The binder, an antibody Fv, covered a largely helical surface of a Sel1 repeat family protein from Pseudomonadota. Most of this surface lay near the target's C-terminus, running from an acidic patch past exposed arginines to a nonpolar patch that an earlier helix helped to form.

Target sequence: MLTSVENQLPLPTAESTGDELFKMGLLYSTGQGGAPLDYVSAHMMFNLAAMRGSVEAKVYRKELSQEMASDEVAEAQRQAREWLAHG

Starting Fv: VH: QVQLQQSGPGLVKPSQTLSLTCAISGDSVSNALNEWNWIRQSPSRGLEWLGRIYYRKSWKNDYALSVKSRITINPDTSKNQFSLQLNSVTPEDTAVYYCARDKWDFLILSTIWGQGTLVTVSS VL: DIQMTQSPSSLSASVGDRVTITCRASQTVGLLLAWYQQKPGKAPKLLIYAANNLQSGVPSRFSGSGSGTDFTLTISSLQPEDFATYYCQQQPGPYTFGQGTKVEIK

Structure prediction before any mutation:
Amino acid sequence: MLTSVENQLPLPTAESTGDELFKMGLLYSTGQGGAPLDYVSAHMMFNLAAMRGSVEAKVYRKELSQEMASDEVAEAQRQAREWLAHG
Amino acid sequence: QVQLQQSGPGLVKPSQTLSLTCAISGDSVSNALNEWNWIRQSPSRGLEWLGRIYYRKSWKNDYALSVKSRITINPDTSKNQFSLQLNSVTPEDTAVYYCARDKWDFLILSTIWGQGTLVTVSS
Amino acid sequence: DIQMTQSPSSLSASVGDRVTITCRASQTVGLLLAWYQQKPGKAPKLLIYAANNLQSGVPSRFSGSGSGTDFTLTISSLQPEDFATYYCQQQPGPYTFGQGTKVEIK
């Protein structure tokens, strides 16, 4: 496992739990914790969190989608799949 | 009910351009959740993905390296269609050509394929 | 490009047999691998996406497993309608397909 020392933005790792990914999604959805306000990144994190068992992420993903353009939702899903392919 | 209907000539002479059209009913070519693909199949080369287009604020395309210099895939939003153009064909481009829609909901994938068009490249 | 290698290229089996087909990618594809079934004269039909998720309407005797580079399609009890050629494909692209595995009934 390679460790990245890039910035203070919350970034998922292969060991991130569903709860940790959910909390990262919350930071991007509100622009808190050093994260920019970024609905695409938040939605991406909620997708990954839901896959890892976060029930709350499913609810927040649905609610966030209502505030996003359809191409933004599609991009968030694509980014989540890309992360899963490369890890 | 989503359906893909292919049209285009089945015989193309070497060095000419292969052109096919895929008409869409029951969905929109511009729906951002959809990715619109062309795939071909021959006995000697098997299934070969050629490329795709999809919409993300603007139209995006990805092409297979093997055909990248010769291929163009275009949407036609007014007719709800997308097309394949493959330039400078040779007999090695003889295949059954398919259009296909991939629709994603995160990891959940739904696919619809056209009926297939045999295109023969021959003098 | 990622090369996808299937094994075996063909097999013969009886109704009721357990059939296993493998697929190996030349580089990791994570979980992003699909399995297709194709019968003569028809377009391929998606069976399994993201390694182990059955497409709607696919019988439960089909299952997928694996991650990274090594993947398996299993038919737990072969039925007469399962006579077909099976392909793996890496997702979401650039797509590459395996060469196919033809399943023949004895």
């Amino acid at each position: 496992m390679l460790t990245s020392v890039e910035n203070q933005l919350p970034l998922p790792t292969a060991e991130s739990t569903g709860d940790e990914l959910f909390k990262m999604g919350l930071l991007y959805s509100t622009g808190q914790g050093g994260a920019p306000l970024d609905y695409v990144s938040a939605h991406m994190m909620f997708n990954l969190a839901a896959m890892r068992g976060s029930v709350e992420a499913k609810v927040y993903r649905k609610e966030l989608s209502q505030e996003m353009a359809s191409d933004e939702v599609a991009e968030a899903q694509r980014q989540a799949r890309e992360w899963l392919a490369h890890g | 009910q989503v359906q893909l209907q292919q049209s285009g000539p089945g015989l193309v002479k070497p060095s000419q351009t292969l052109s096919l059209t895929c008409a869409i009913s029951g969905d929109s070519v511009s729906n951002a959740l959809n990715e619109w693909n062309w795939i071909r199949q021959s006995p000697s080369r098997g299934l070969e993905w050629l490329g795709r287009i999809y919409y993300r604020k603007s139209w995006k395309n990805d092409y297979a390296l093997s055909v990248k210099s010769r291929i163009t895939i275009n949407p036609d939003t007014s007719k709800n269609q997308f097309s394949l153009q493959l330039n400078s064909v040779t007999p090695e481009d003889t295949a059954v050509y398919y259009c296909a829609r991939d629709k994603w909901d995160f990891l959940i994938l739904s696919t619809i394929w056209g009926q297939g068009t045999l295109v023969t490249v021959s003098s | 490009d990622i090369q996808m290698t299937q094994s075996p290229s063909s097999l013969s089996a009886s109704v009721g047999d357990r059939v296993t087909i493998t697929c190996r990618a030349s580089q990791t594809v994570g979980l992003l691998l699909a399995w297709y079934q194709q019968k003569p004269g028809k377009a391929p039909k998606l069976l399994i996406y993201a390694a182990n998720n059955l497409q709607s309407g696919v019988p439960s005797r089909f299952s997928g497993s694996g991650s990274g580079t090594d993947f398996t399609l299993t038919i737990s009890s072969l039925q007469p309608e399962d006579f077909a050629t099976y392909y793996c494909q890496q997702q979401p692209g650039p797509y590459t397909f395996g060469q196919g595995t033809k399943v023949e009934i004895k």

All structures and outcomes here were computed, and none rests on a binding measurement. Numbering is sequential along each chain. Binder residues carry the label VH or VL, and unlabelled residues belong to the target. Each step mutated the template, the best design up to that point.

In step 1, VH R56V + VL V29F was predicted to be neutral, and the template was kept. VH Arg56 in CDR-H2 had lain against Asp71, Ala74 and Glu75, forming a salt bridge with Glu75, whereas valine reached only Asp71. New salt bridges from VH Glu35 to Arg78 and from VH Arg52 to Glu82 may have compensated. Either side chain at VL 29 only grazed Ala85.

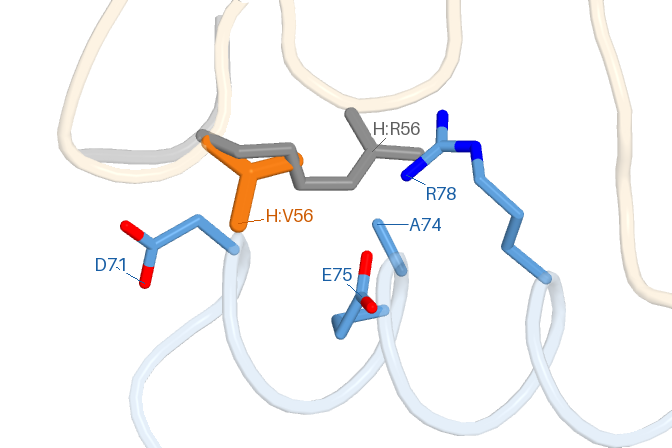
VH R56V near Asp71, Glu75 and Arg78, with the old side chain gray, the new one orange and target residues blue. Throughout, dashed lines are the polar contacts of just the one model drawn; some don't hold up in repeat predictions, and the text doesn't count them.

In step 2, VH F106V + VL L32W was strongly disfavored by the calculation. VH Phe106 in CDR-H3 had nestled among Asn47, Met51, Ala80 and Leu84, while VL Leu32 in CDR-L1 rested on Arg81 and Ala85. The mutant could not be placed reliably. Valine may have underfilled the nonpolar patch, or tryptophan may have crowded its edge.

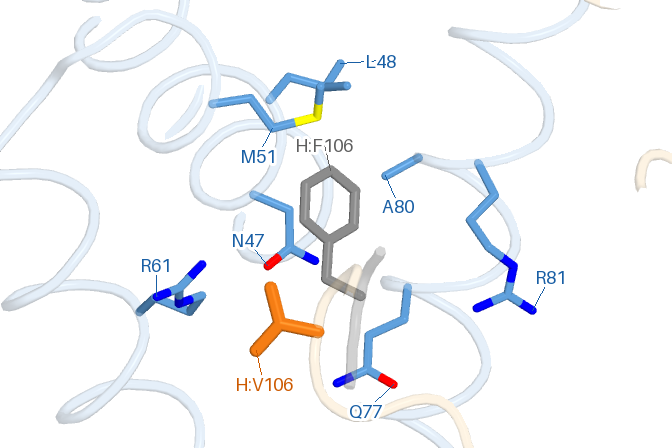
VH F106V with Asn47, Met51, Ala80 and Arg81.

Step 3, VH K103G + VL P92T, ranked far lower. Neither original residue had held a steady contact, yet the mutant had no dependable binding mode. Adding glycine to CDR-H3 and removing proline from CDR-L3 could each have loosened a loop, although the contacts offered no explanation.

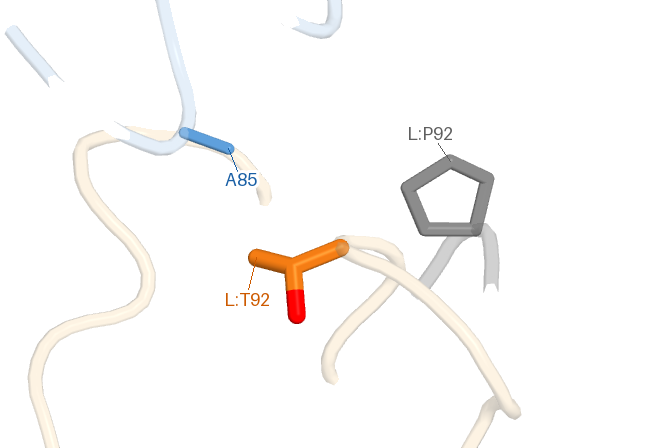
VL P92T beside Ala85.

With VH L107P + VL L32Y in step 4, predicted affinity fell. Proline gave up the contacts of VH Leu107 with Met51 and Leu84, and neighboring VH Phe106 lost its backbone hydrogen bond to Arg81. The tyrosine added contact with Leu84, apparently too little to offset a disturbed CDR-H3.

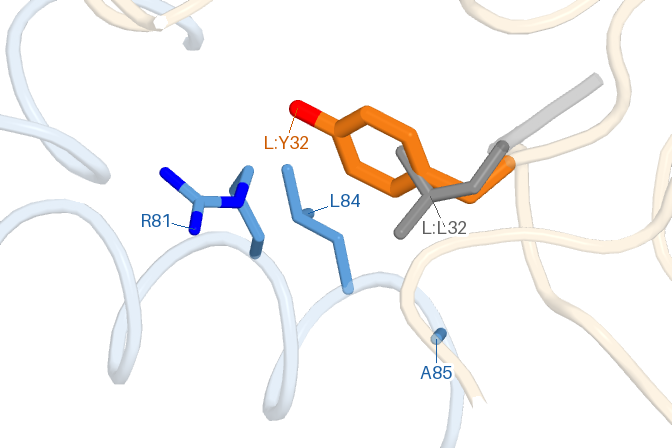
VL L32Y with Arg81, Leu84 and Ala85.

In step 5, VH R56M + VL T28Y was predicted to be deleterious. Methionine lay against Glu75 and Arg78 but could not form a salt bridge, and the tyrosine found no steady partner. VH Lys57 lost its backbone hydrogen bond to Asp71, and VH Phe106 lost Asn47 and Ala80. Since step 1 had tolerated removal of the same arginine, these wider losses seemed the likelier cause.

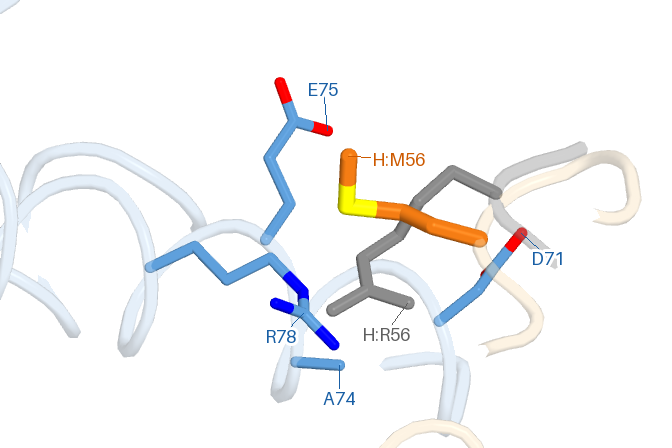
VH R56M with Asp71, Glu75 and Arg78.

For VH E35G + VH D105E in step 6, predicted affinity fell sharply. VH Glu35 and VH Asp105 had only brushed Arg81 and Gln77, respectively, and the mutant yielded no reliable complex. Such light contacts did not account for the result. Lost charge near the target's arginines or altered loop shape might have contributed.

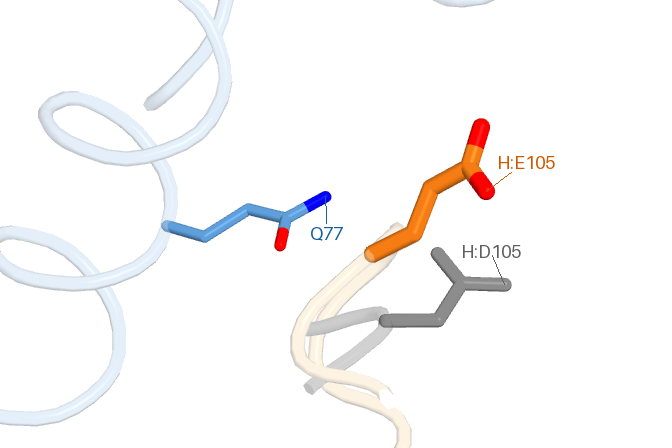
VH D105E beside Gln77.

Step 7, VH Y55R + VH K57G, was favored by the calculation and became the template. Where VH Tyr55 had scarcely reached Asp71, arginine formed a salt bridge, while position 57 lost its backbone hydrogen bond to that aspartate. The Fv shifted, and Arg78 gained a salt bridge with VH Glu35 and a hydrogen bond with the VH Ala32 backbone. Better charge pairing plausibly outweighed the packing that VH Arg56 lost on Ala74 and Glu75, although neither mutation was tested alone.

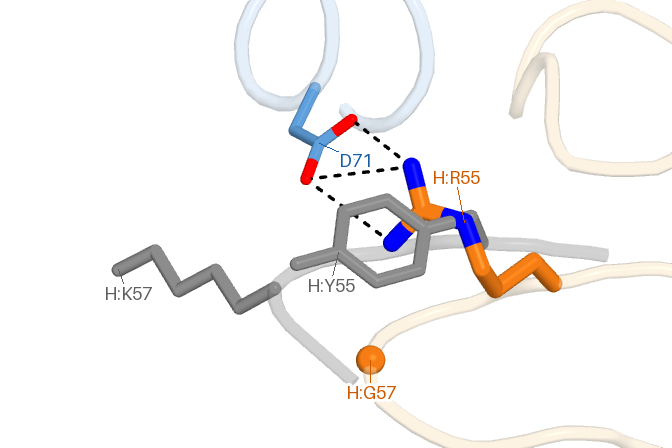
VH Y55R + VH K57G beside Asp71.

In step 8, VH R55S + VL L31H was predicted to bind worse than the new template. Serine could not keep the salt bridge to Asp71, and the main-chain hydrogen bond between VL 31 and Leu84 disappeared. Arg78 also parted from VH Ala32 and VH Glu35, suggesting that these polar links depended on one another.

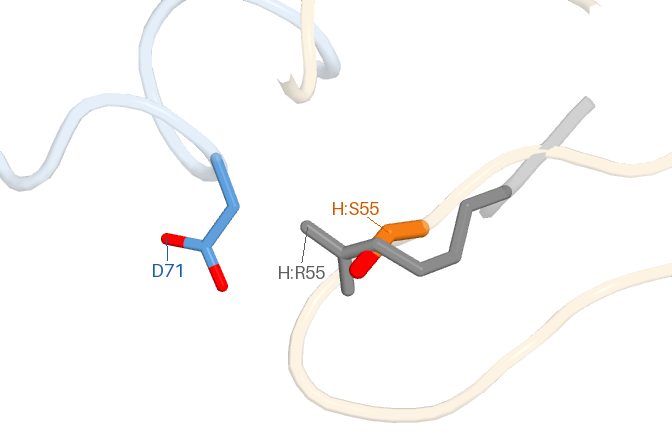
VH R55S beside Asp71.

In step 9, VH W104Q + VH D105Q was predicted to be strongly deleterious. VH Trp104 had lain against Arg81, with VH Asp105 just reaching Gln77, and no trustworthy placement emerged without them. Glutamine offers an arginine neither a broad aromatic face nor a negative charge, so either replacement could have mattered.

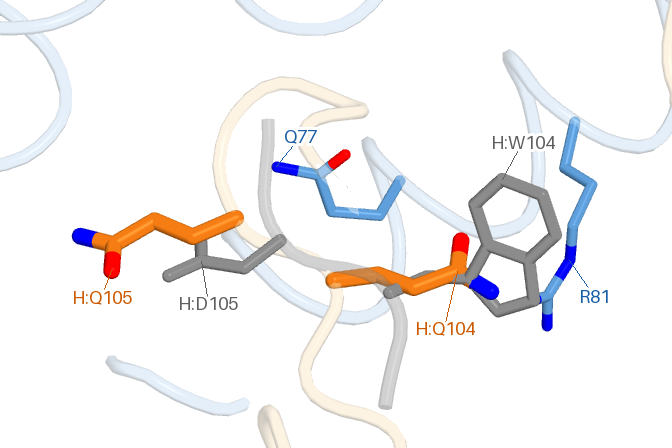
VH W104Q + VH D105Q with Gln77 and Arg81.

Step 10, VH Y54F + VL G30D, ranked much lower. Phenylalanine kept the tyrosine's contact with Arg78. The aspartate touched Leu84 but lacked the main-chain hydrogen bond that VL Gly30 had made with Ala85. The Fv moved, separating Arg78 from VH Ala32 and VH Glu35. Either the missing hydroxyl or a side chain in place of glycine could have prompted the shift.

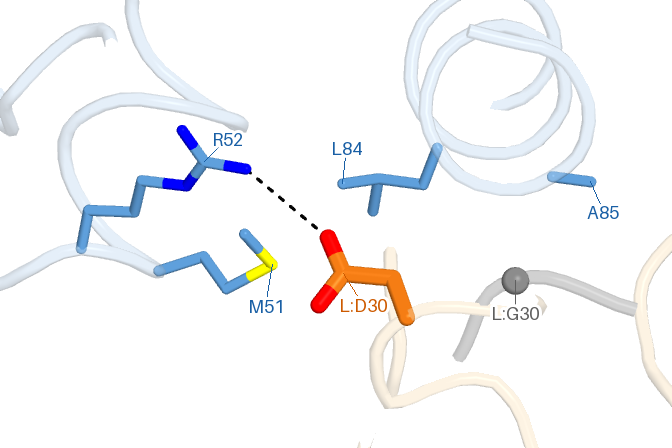
VL G30D with Met51, Leu84 and Ala85.

With VH L33Y + VH R56Y in step 11, predicted affinity rose sharply, and both mutations entered the template. VH Leu33 had contacted only Ala74, whereas tyrosine spanned Ser70, Val73 and Ala74. VH Arg56 had by then paired with Glu75 and Glu82, but close to the like-charged Arg78. Its replacement lay along Asp71, Glu72 and Glu75. The Fv resettled, bringing VH Ala32 onto Ser70 and Asp71. Broader aromatic packing probably helped; relief of repulsion was less certain, because VH Arg52 now approached Arg78.

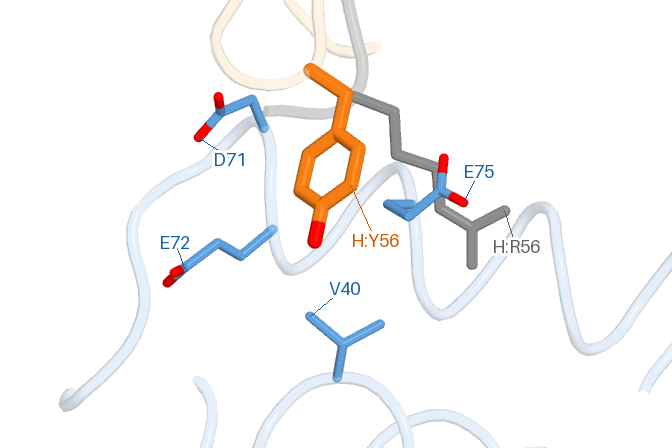
VH R56Y with Asp71, Glu72 and Glu75, the old binder superimposed on the new pose.

In step 12, VH R52K + VL L32R was disfavored by the calculation. Lysine avoided the close approach to Arg78 but made no steady contact of its own. The new VL arginine kept Ala85 and lost Arg81, perhaps through charge repulsion, while VH Phe106 came away from Leu84.

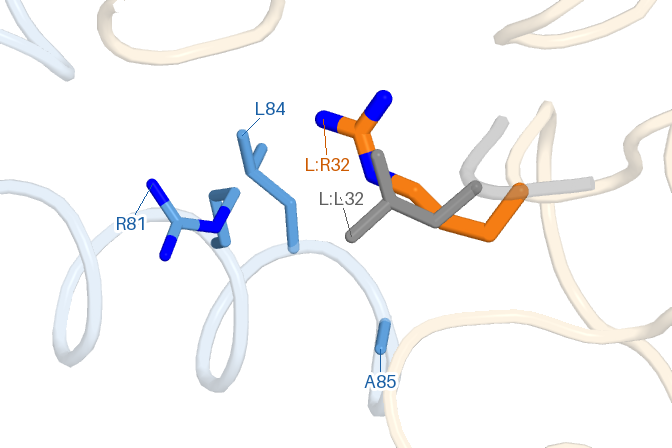
VL L32R with Arg81, Leu84 and Ala85.

Step 13, VH Y54E + VH R55S, was predicted to bind far worse. Glutamate stayed against Arg78 and added a salt bridge to it, but serine abandoned Asp71, and VH Leu107 lost Met51. Together with step 8, this suggested that the Asp71 salt bridge was valuable, although loss of the VH Tyr54 ring could also have been costly.

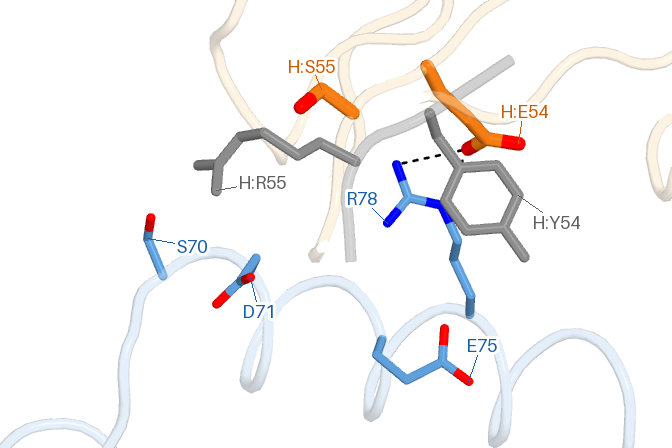
VH Y54E + VH R55S with Asp71, Glu75 and Arg78.

In step 14, VH Y33F + VL L32V ranked about level with the template, which was retained. Phenylalanine covered Ser70, Val73 and Ala74 as tyrosine had, implying that the ring mattered more than its hydroxyl. Valine only skimmed Arg81 and Leu84, so the fuller packing of VL Leu32 appeared dispensable.

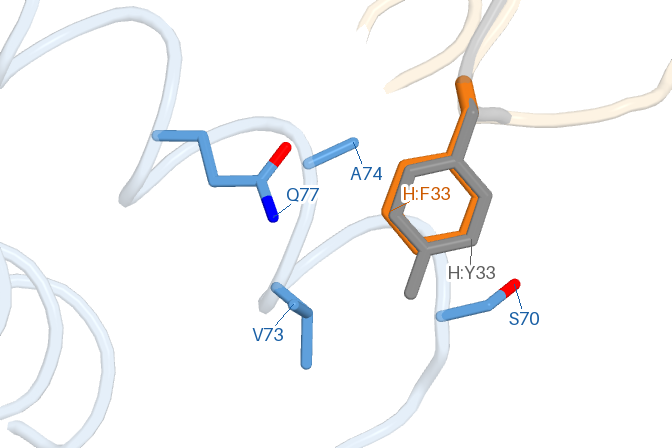
VH Y33F with Ser70, Val73 and Ala74.

In step 15, VH A32W + VH D105T was heavily disfavored by the calculation. Tryptophan contacted Ser70 and Asp71 just as alanine had, but VH Tyr33 lost Ser70 and VH Arg55 lost its salt bridge, consistent with crowding. Threonine failed to keep the hydrogen bond that VH Asp105 now made to Gln77, and VH Phe106 lost Met51.

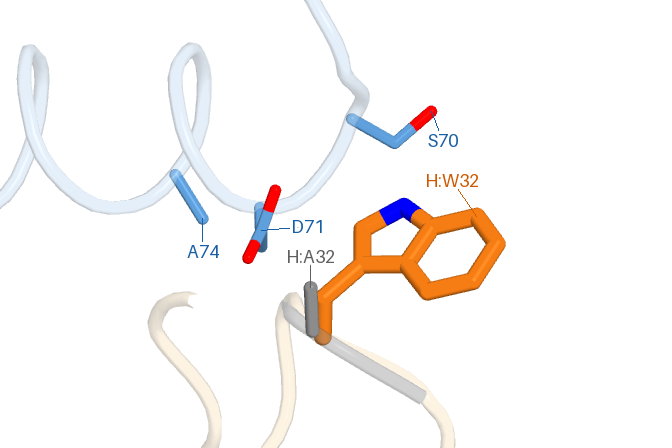
VH A32W with Ser70, Asp71 and Ala74.

After VH D105S + VL L32G in step 16, predicted affinity fell. The smaller residues gave up the hydrogen bond to Gln77 and the packing on Arg81 and Ala85, respectively, and VH Tyr33 withdrew from Ser70 and Val73. A new backbone hydrogen bond from VL Gly93 to His86 apparently did not compensate.

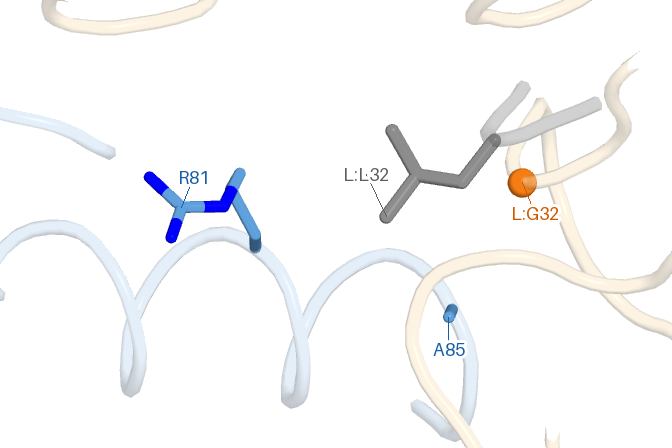
VL L32G with Arg81 and Ala85.

Step 17, VH A32R + VH Y56I, was predicted to be highly deleterious. The new arginine formed a salt bridge with Asp71, but VH Arg55 lost its own, so the aspartate merely changed partners. Isoleucine kept Asp71 and Glu75 while exchanging Glu72 for Ala74, and VH Tyr33 left Ser70 and Val73. As in step 15, a large residue at VH 32 may have displaced its neighbors.

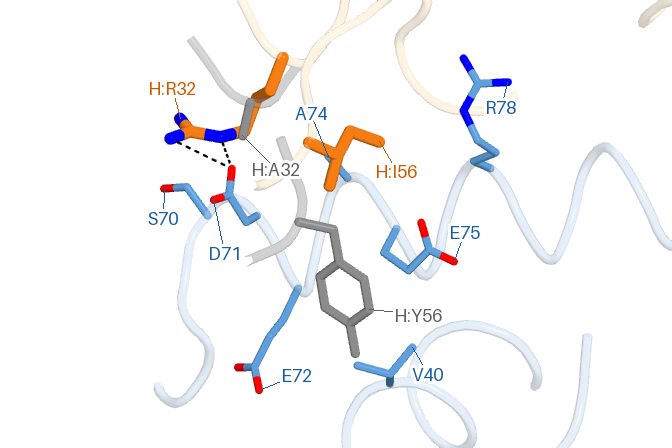
VH A32R + VH Y56I with Ser70, Asp71, Glu72, Ala74 and Glu75.

The best design was the template from step 11, carrying VH L33Y + Y55R + R56Y + K57G and an unchanged VL. It ranked far higher than the starting Fv, and its interface was modelled with confidence.

Final Fv: VH: QVQLQQSGPGLVKPSQTLSLTCAISGDSVSNAYNEWNWIRQSPSRGLEWLGRIYRYGSWKNDYALSVKSRITINPDTSKNQFSLQLNSVTPEDTAVYYCARDKWDFLILSTIWGQGTLVTVSS VL: DIQMTQSPSSLSASVGDRVTITCRASQTVGLLLAWYQQKPGKAPKLLIYAANNLQSGVPSRFSGSGSGTDFTLTISSLQPEDFATYYCQQQPGPYTFGQGTKVEIK

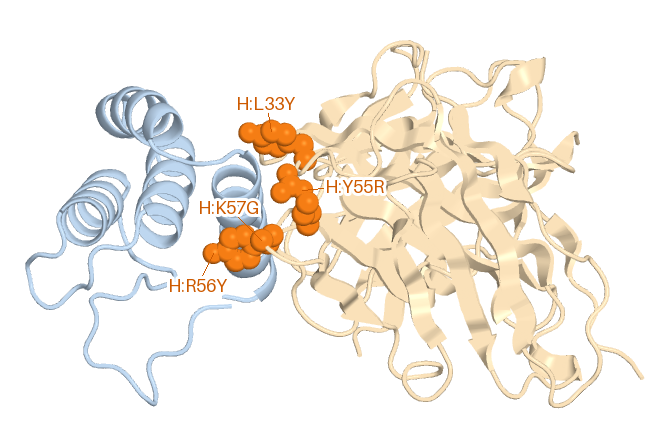
The final complex, with the target pale blue, the binder pale orange and side chains that differ from the start as orange spheres.

Overall, the predictions favored a binder that matched each stretch of this helical surface. At the acidic end, they favored an aromatic ring at VH 33 over Ser70, Val73 and Ala74, arginine at VH 55 paired with Asp71, and tyrosine at VH 56 along Asp71, Glu72 and Glu75. Small residues flanked these: VH Ala32, and VH Gly57, whose backbone bonded to Asp71 in the final model. In the middle, the acidic VH Glu35 paired with Arg78 and Arg81, the aromatic VH Tyr54 and VH Trp104 lay against those arginines, and VH Asp105 hydrogen-bonded to Gln77. At the nonpolar end, large hydrophobic residues at VH 106 and VH 107 covered Met51 and Leu84, with leucine or valine accepted at VL 32.

The calculation disfavored designs that added bulk at VH 32, put serine at VH 55, altered CDR-H3 from VH 103 to VH 107, replaced VL Gly30 or VL Pro92, or placed an aromatic residue, arginine or glycine at VL 32. Because every mutation came in a pair, these assignments to single positions remained inferences. A new salt bridge did not raise predicted affinity when the existing one to Asp71 and nearby packing were lost in the same step.